Side-chain changes in a minibinder against a GNAT family acetyltransferase

The target is a GNAT family acetyltransferase from an unclassified Geomicrobium.

Target sequence: MIIPRSDIADAEIQQFFETYWGSSKMIVSSGEYDCTMLDGYAYIDDDEQIRGLITYTLRGPACEIISLDALDEGIGIGTRLVERVERRAVDDHCEHVRVITTNDNTHALLFYQKKGFRFHRIVTGAVDDARKRKPTIPLIASNGIPIQDEIILRKGVDTNPGVR

Starting binder sequence: QEHLTRREIDQMIGRVLKGFDAAFLDRLLRLLRSDPDRAQRYLERGVEASGRNLEPEIRIIARHPDRFAKVARMRLRGLQNEPV

Computed backbone of the complex, before any changes:
């Protein structure tokens, strides 16, 4: 079951980020975010436990996904959460949904492209700037790839232009 | 007694892993895949070096290797600024 983040107590959201991230800060070229303060949706299981969480912000014509976590693989939690944000973007009259990931994050690149997101822009060296404000970001990812660049992906939300 | 929910196990793992950097978590994850006993000893030494006594907690989380790996991997992604 997917419910708005606003229906969940702040303390429970804070505990989620503390457990699974150890923080709640996301620093990208579009901004510095405290994800506990963002709008979002949660996937709740039958025991009322959060099994997935997506956060987003509205930036002009864009709905930007800031974080996406799925605790269980292979049952479509991430897909359903992204689809829920896409519906919110339509309702808010956004032109597209976008996400920023990094050059080393091959899992995210695979996932979002499979959901119909396309490469829009590469911001070379953007992670060097983010690392100045979040020094926990290592120089090299666990897969051996230097963490250096941001990749902005986006997906248009107006798929029904109407009859003319 | 030891009727820990999935959430409680995950929260315990998060507390045990608090304060470790990306290099530590990366090595821990590599050891978890290849040599779980060595991974446990590596974690025990890291926790001891930080001045904490978490041996009971480490023994509990060692019985939940799938949860241990999942939480560690998510925390590594958080440190890498890659939670998307």

All structures and binding outcomes described here are computational predictions, and none has been measured.

The first variant changes binder arginine 30 to glutamine, leucine 79 to tyrosine and asparagine 81 to isoleucine, and is predicted to be harmful. The binder shifts, and its Tyr79 reaches target Met26, Val28, Thr102 and Glu150, whereas the leucine lay against Thr136. Binder position 30 loses its hydrogen bond to target Ser142, and position 81 those to Ile27 and Lys134. The new packing apparently does not repay these losses.

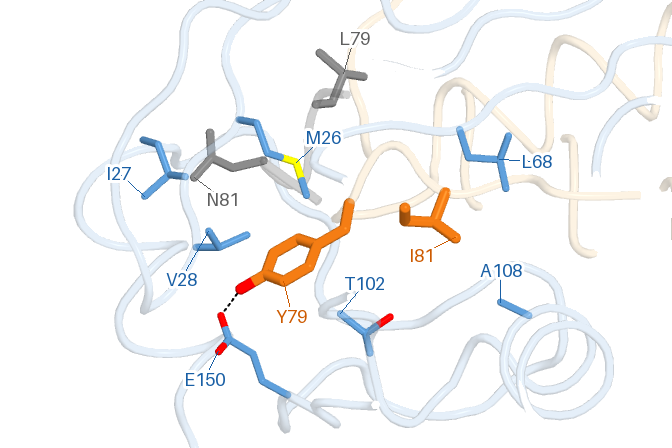
Leucine 79 to tyrosine and asparagine 81 to isoleucine near target Met26, Thr102 and Glu150, with the old binder laid onto the new pose, old side chains gray, new ones orange and target residues blue. Only one of the repeated predictions is pictured each time, with dashes for its possible hydrogen bonds; the text follows the consensus of the predictions, so the two can differ.

Changing arginine 75 to glutamine, leucine 76 to alanine and glutamate 82 to tyrosine in the starting binder is predicted to be very harmful. The shorter Gln75 still contacts target Thr19, Tyr20 and Trp21 but no longer bonds to the Glu18 backbone. Binder Tyr82 gains packing against target Val28, Ile100 and Val127 while giving up the glutamate's hydrogen bond to Thr102. Position 76 has little contact to lose.

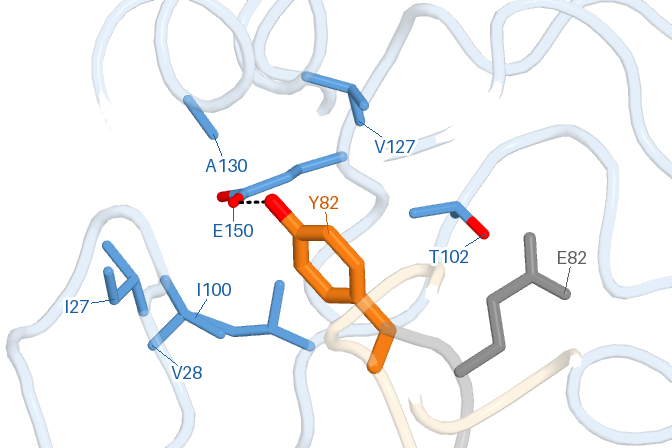
Glutamate 82 to tyrosine, with target Val28, Ile100, Thr102, Val127 and Glu150.

A variant with leucine 76 changed to serine and leucine 79 to aspartate is also predicted to be very harmful. Binder Leu79 packs against target Thr136 and makes backbone hydrogen bonds to it and Ile137, but Asp79 only grazes this loop. Both new residues favor a helix less than leucine does, which may loosen the end of the binder's last helix.

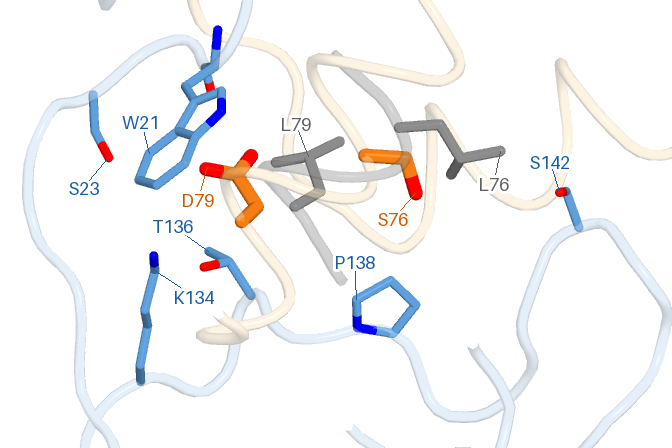
Leucine 79 to aspartate and leucine 76 to serine, near target Trp21, Thr136, Pro138 and Ser142.

Arginine 7 to lysine, aspartate 26 to asparagine and leucine 79 to isoleucine are together predicted to be strongly harmful. Binder Lys7 hydrogen-bonds to target Gln49 but lacks the arginine's salt bridge with Glu12, and binder Asn26 keeps the contact with target Ser142. Ile79, branched close to its backbone, only brushes target Thr136 and Ile137. Even chemically conservative changes can thus cost several contacts.

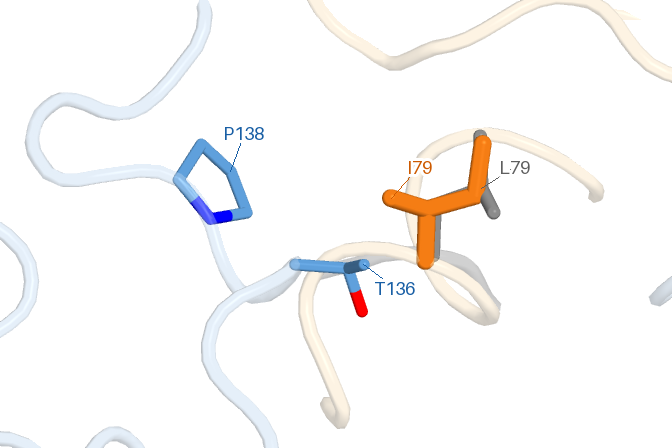
Leucine 79 to isoleucine, beside target Thr136 and Pro138.

The next variant changes glycine 78 to leucine, asparagine 81 to tryptophan and glutamate 82 to glutamine, and is predicted to be very harmful. Binder Leu78 meets target Trp21 but loses the glycine's backbone hydrogen bond to Lys134. In the binder's tail, Trp81 rests on target Thr102 instead of bonding to Ile27 and Lys134, and Gln82 is left with almost no contact. Bulk seems a poor substitute for this polar network.

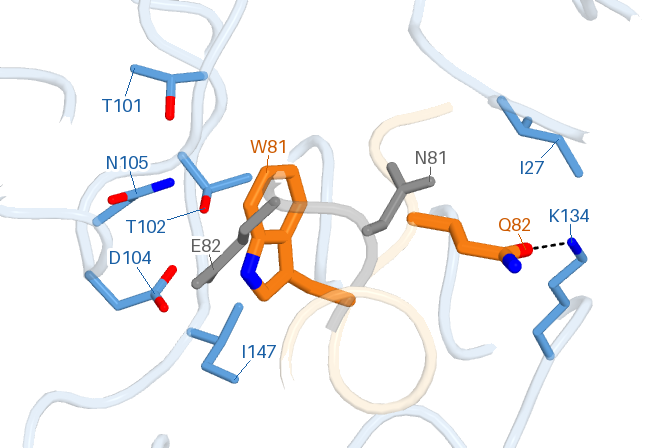
Asparagine 81 to tryptophan and glutamate 82 to glutamine, with target Ile27, Thr102, Asn105 and Lys134.

Changing arginine 6 to glutamate and glutamate 55 to serine is predicted to be helpful. Binder Arg6 forms a salt bridge with target Asp72, but it also presses a positive charge against target Arg51. Glu6 pairs with that arginine instead. Binder position 55 has no stable contact in either form, so the charge reversal is the likelier cause, although it is not tested alone. Both changes are carried forward in the best design so far.

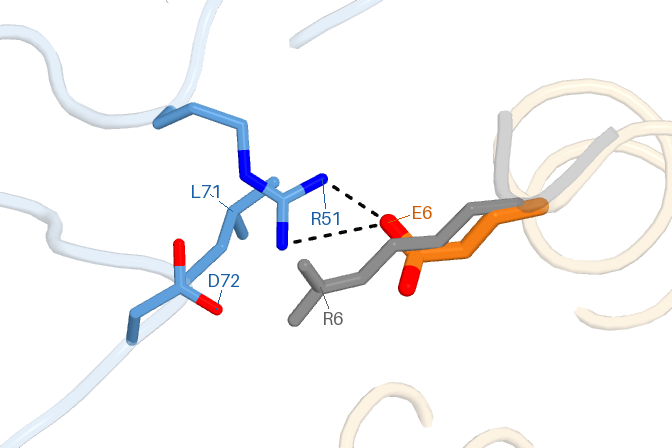
Arginine 6 to glutamate, with target Arg51, Leu71 and Asp72.

On this new background, lysine 18 to phenylalanine with valine 84 to isoleucine is predicted to be very harmful. Binder position 18 loses only a faint contact with target Glu18. Ile84 keeps the valine's packing against target Val99 and Tyr112 and exchanges Thr101 for Ile65 and Leu68. These contacts do not explain so large a penalty.

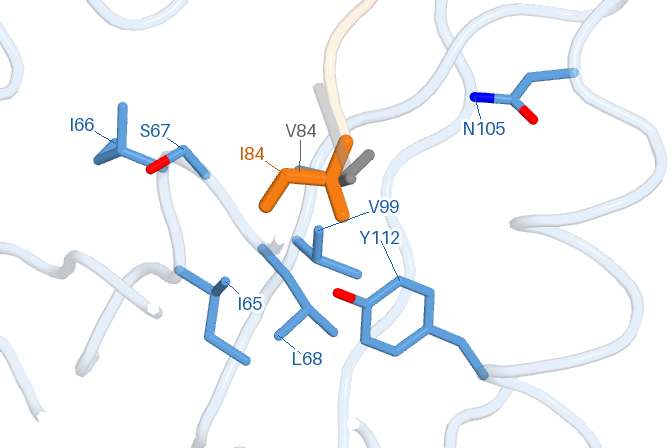
Valine 84 to isoleucine, among target Ile65, Leu68, Val99 and Tyr112.

Aspartate 10 to glutamate, arginine 30 to histidine and glutamine 80 to phenylalanine are jointly predicted to be very harmful. Beforehand, binder Asp10 hydrogen-bonds to target Tyr20, and binder Arg30 and Gln80 both bond to the backbone of target Ser142. A phenylalanine side chain cannot make such a bond, but the variant cannot be placed reliably on the target, so its contacts are unknown.

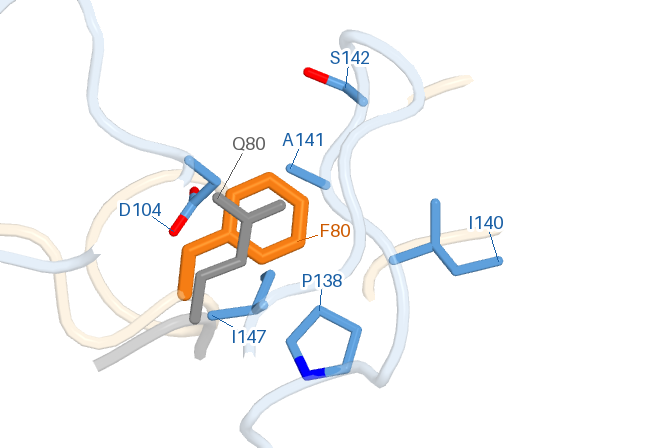
Glutamine 80 to phenylalanine, with target Pro138, Ala141, Ser142 and Ile147.

A variant changing arginine 7 to aspartate, arginine 67 to phenylalanine and arginine 77 to glutamate is predicted to be severely harmful. In the best design so far, binder Arg7 hydrogen-bonds to target Gln49, and binder Arg77 pairs with target Asp69. Glutamate might repel that aspartate, outweighing any relief from removing binder Arg67 near target Arg51. The variant has no dependable pose against which to check this.

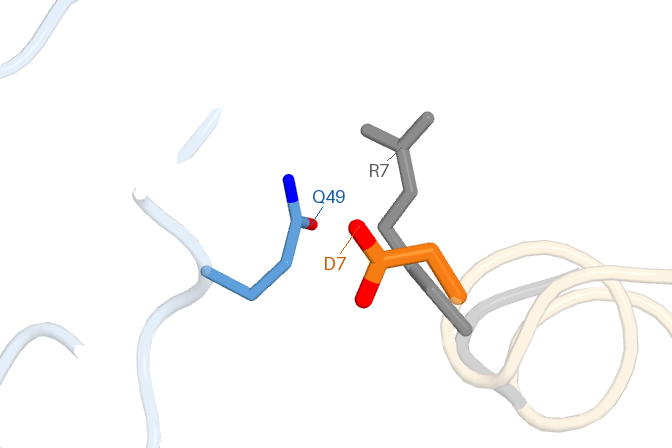
Arginine 7 to aspartate beside target Gln49, with the variant laid onto the earlier design's pose.

Changing leucine 79 to serine, asparagine 81 to phenylalanine and valine 84 to asparagine is predicted to be harmful. The binder settles differently, with its Ser79 backbone bonding to target Lys134 and its Phe81 against target Trp21, Met26 and Val28. Binder Asn84 leaves the valine's site at target Val99, Thr101 and Tyr112 for Arg133 and Lys134, perhaps because an amide suits that largely nonpolar patch poorly.

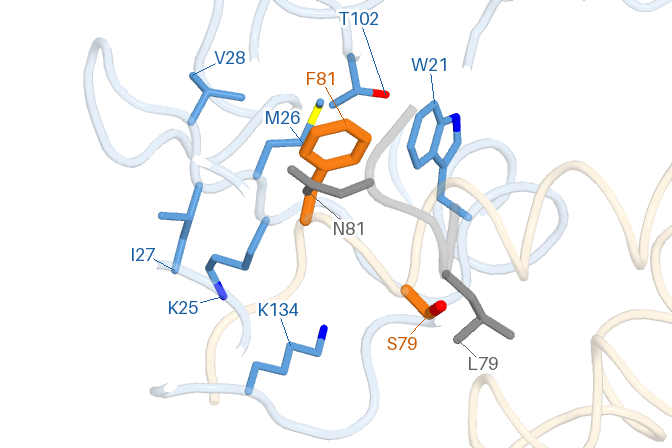
Asparagine 81 to phenylalanine and leucine 79 to serine, near target Trp21, Met26, Val28 and Lys134.

Glutamate 6 to arginine, combined with lysine 70 to proline, is predicted to be very harmful. The first change restores the like-charge encounter with target Arg51. The second removes a salt bridge to target Glu73 and hydrogen bonds to the backbone of Ala70 and Leu71. Proline also lacks the amide hydrogen needed within a helix, so it may distort the binder.

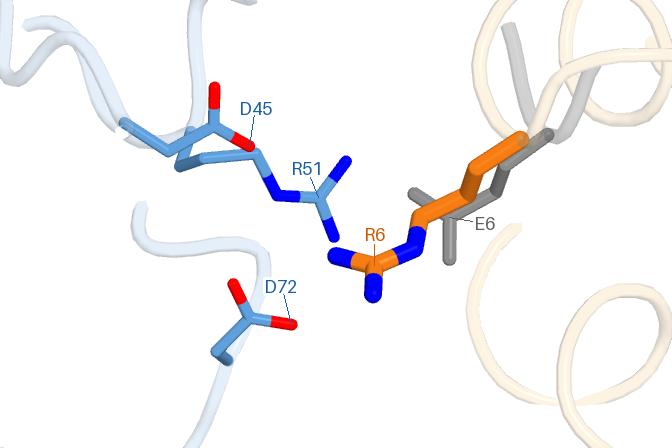
Glutamate 6 to arginine, with target Asp45, Arg51 and Asp72.

The pairing of leucine 79 to aspartate with valine 84 to leucine is predicted to be strongly harmful. On this background, binder position 79 only skims the loop around target Thr136, before and after. Leu84 leaves target Val99, Thr101 and Tyr112 for Leu68, His107 and Phe111, and binder Asn81 loses its packing against target Met26. Either the rearranged tail or a less stable helix end could be responsible.

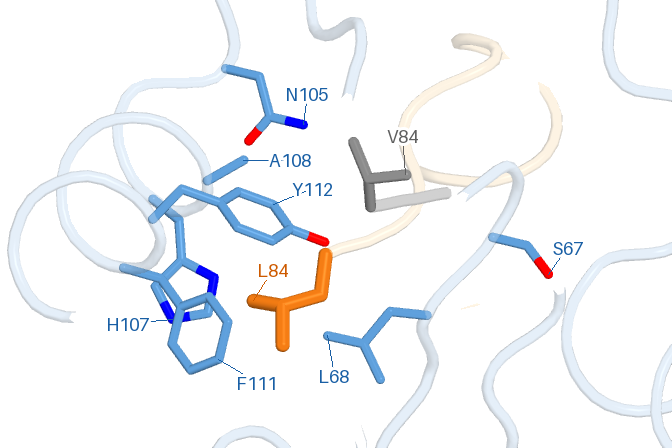
Valine 84 to leucine, among target Leu68, His107, Phe111 and Tyr112.

Changing glutamate 6 to tryptophan, aspartate 10 to asparagine and lysine 18 to aspartate is predicted to be very harmful. Binder Trp6 lies against target Gln49, Arg51 and Leu71 but cannot form the salt bridge. Asn10 keeps the hydrogen bond to target Tyr20, Asp18 makes no lasting contact, and the binder moves. Losing negative charge near target Arg51 is a plausible cause.

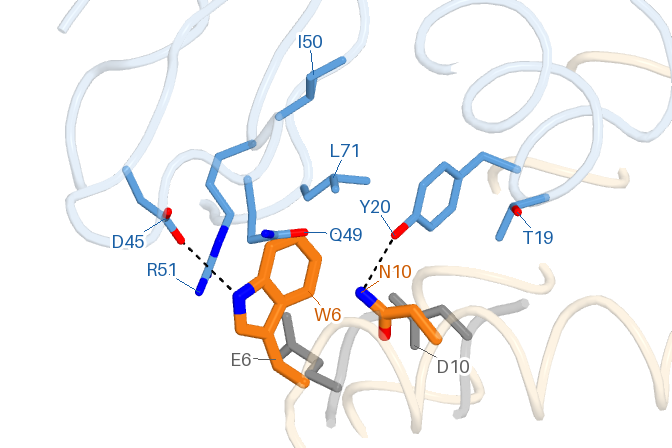
Glutamate 6 to tryptophan and aspartate 10 to asparagine, with target Tyr20, Gln49, Arg51 and Leu71.

Histidine 3 to asparagine, phenylalanine 68 to leucine and glycine 78 to alanine are together predicted to be helpful. Binder Ala78 adds a methyl group against target Trp21 while keeping the backbone hydrogen bond to Lys134, which the earlier variant with leucine here lost. Alanine also favors a helix more than glycine does. Binder positions 3 and 68 have no stable target contact before or after, though indirect effects cannot be excluded. All three changes join the best design so far.

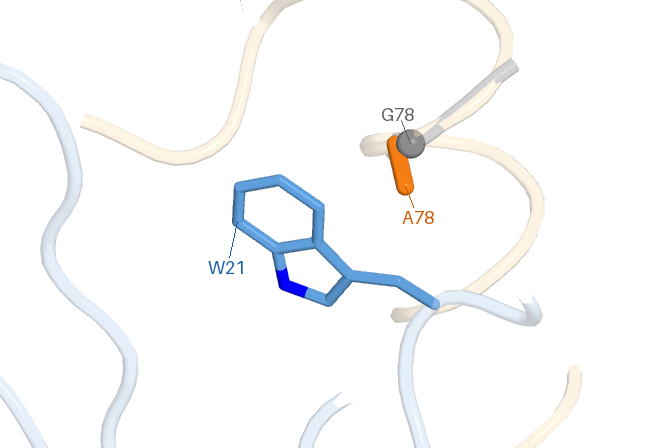
Glycine 78 to alanine, beside target Trp21.

From that design, arginine 75 to methionine with glutamate 82 to aspartate is predicted to be very harmful. Methionine cannot replace the arginine's hydrogen bonds to the backbone of target Glu18 and Thr19, and aspartate may be too short to reach target Thr102 as glutamate does. Both explanations are tentative, since the variant's position on the target is uncertain.

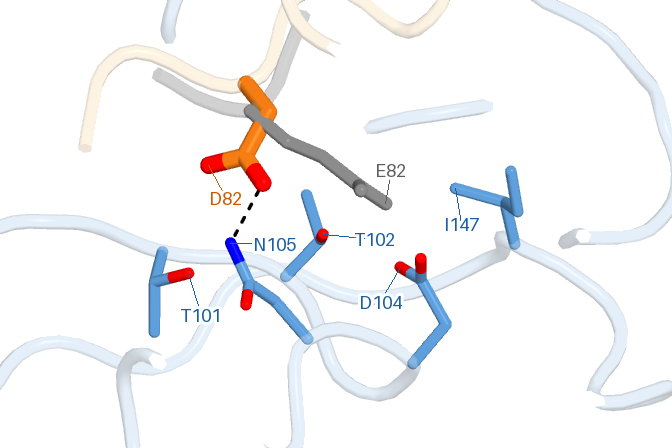
Glutamate 82 to aspartate, with target Thr102, Asp104 and Asn105.

A variant changing lysine 70 to leucine and leucine 79 to alanine is predicted to be severely harmful. No trustworthy complex emerges, but leucine could not maintain the salt bridge from binder Lys70 to target Glu73. Binder Leu79 touches the target only lightly beforehand, yet every variant replacing it fares worse, always alongside other changes.

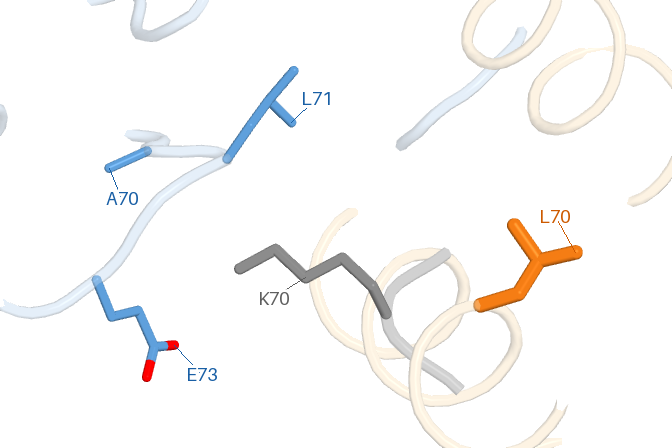
Lysine 70 to leucine near target Ala70, Leu71 and Glu73, with the variant laid onto the earlier design's pose.

Changing valine 71 to tyrosine and glutamate 82 to serine is predicted to be very harmful. Locally both gain contacts: binder Tyr71 reaches target Leu71 as well as Tyr20, and Ser82 hydrogen-bonds to target Thr101, Thr102 and Asn105. The cost may lie in the binder's first helix. There Glu6 loses target Arg51 and approaches the like-charged Asp72, while binder Asp10 takes over the salt bridge and gives up its hydrogen bond to target Tyr20.

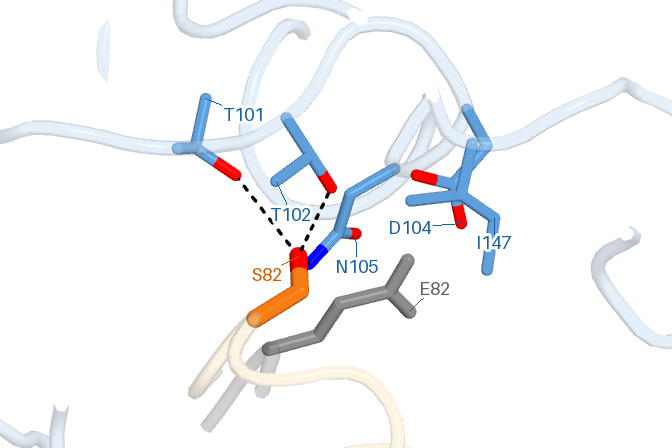
Glutamate 82 to serine, with target Thr101, Thr102 and Asn105.

Aspartate 10 to threonine with glutamate 82 to glutamine is predicted to be strongly harmful. Binder Thr10 still rests against target Tyr20 but no longer hydrogen-bonds to it. Gln82 keeps the bond to target Thr102 and turns a like-charge contact with Asp104 into a hydrogen bond. That apparent gain may be outweighed by the loss at position 10 and by binder Lys70 losing its bonds to target Ala70 and Glu73.

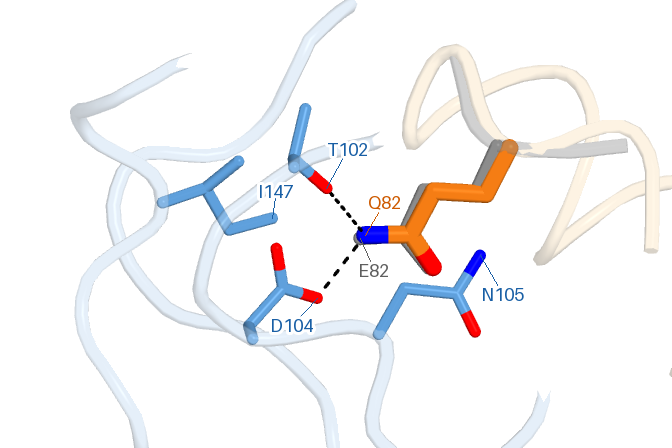
Glutamate 82 to glutamine, with target Thr102, Asp104 and Asn105.

The best design overall therefore carries histidine 3 to asparagine, arginine 6 to glutamate, glutamate 55 to serine, phenylalanine 68 to leucine and glycine 78 to alanine. Relative to the start, these changes are together predicted to be very helpful, and the interface is modelled with confidence.

Final binder sequence: QENLTEREIDQMIGRVLKGFDAAFLDRLLRLLRSDPDRAQRYLERGVEASGRNLSPEIRIIARHPDRLAKVARMRLRALQNEPV

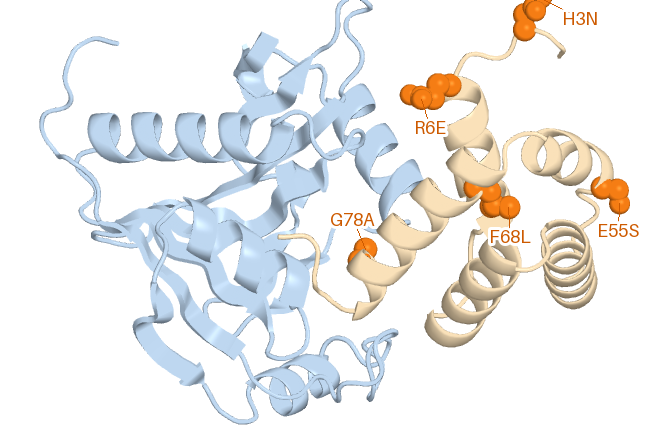
The whole final complex, with the target pale blue, the binder pale orange and the side chains that differ from the start as orange spheres.

The predictions favor a binder whose first helix offers glutamate at position 6 to target Arg51 and aspartate at 10 to target Tyr20. Along the last helix, they favor lysine at 70 for target Glu73, nonpolar valine and methionine at 71 and 74 against target Tyr20, arginine at 75 for the backbone of target Glu18 and Thr19, and a small alanine at 78 against target Trp21. Leucine remains preferred at 79, while binder Arg30 and Gln80 supply hydrogen bonds to target Ser142. In the tail, the favored pattern is hydrogen bonding from Asn81 and Glu82, followed by compact nonpolar packing from Pro83 and Val84.

The predictions disfavor a positive charge at binder position 6, proline within the last helix, and the exchange of hydrogen-bonding side chains for bulkier nonpolar ones. Because every variant combines changes, these preferences are inferences about each position. Their common theme is to match the target's charges and add modest packing while preserving the polar contacts already in place.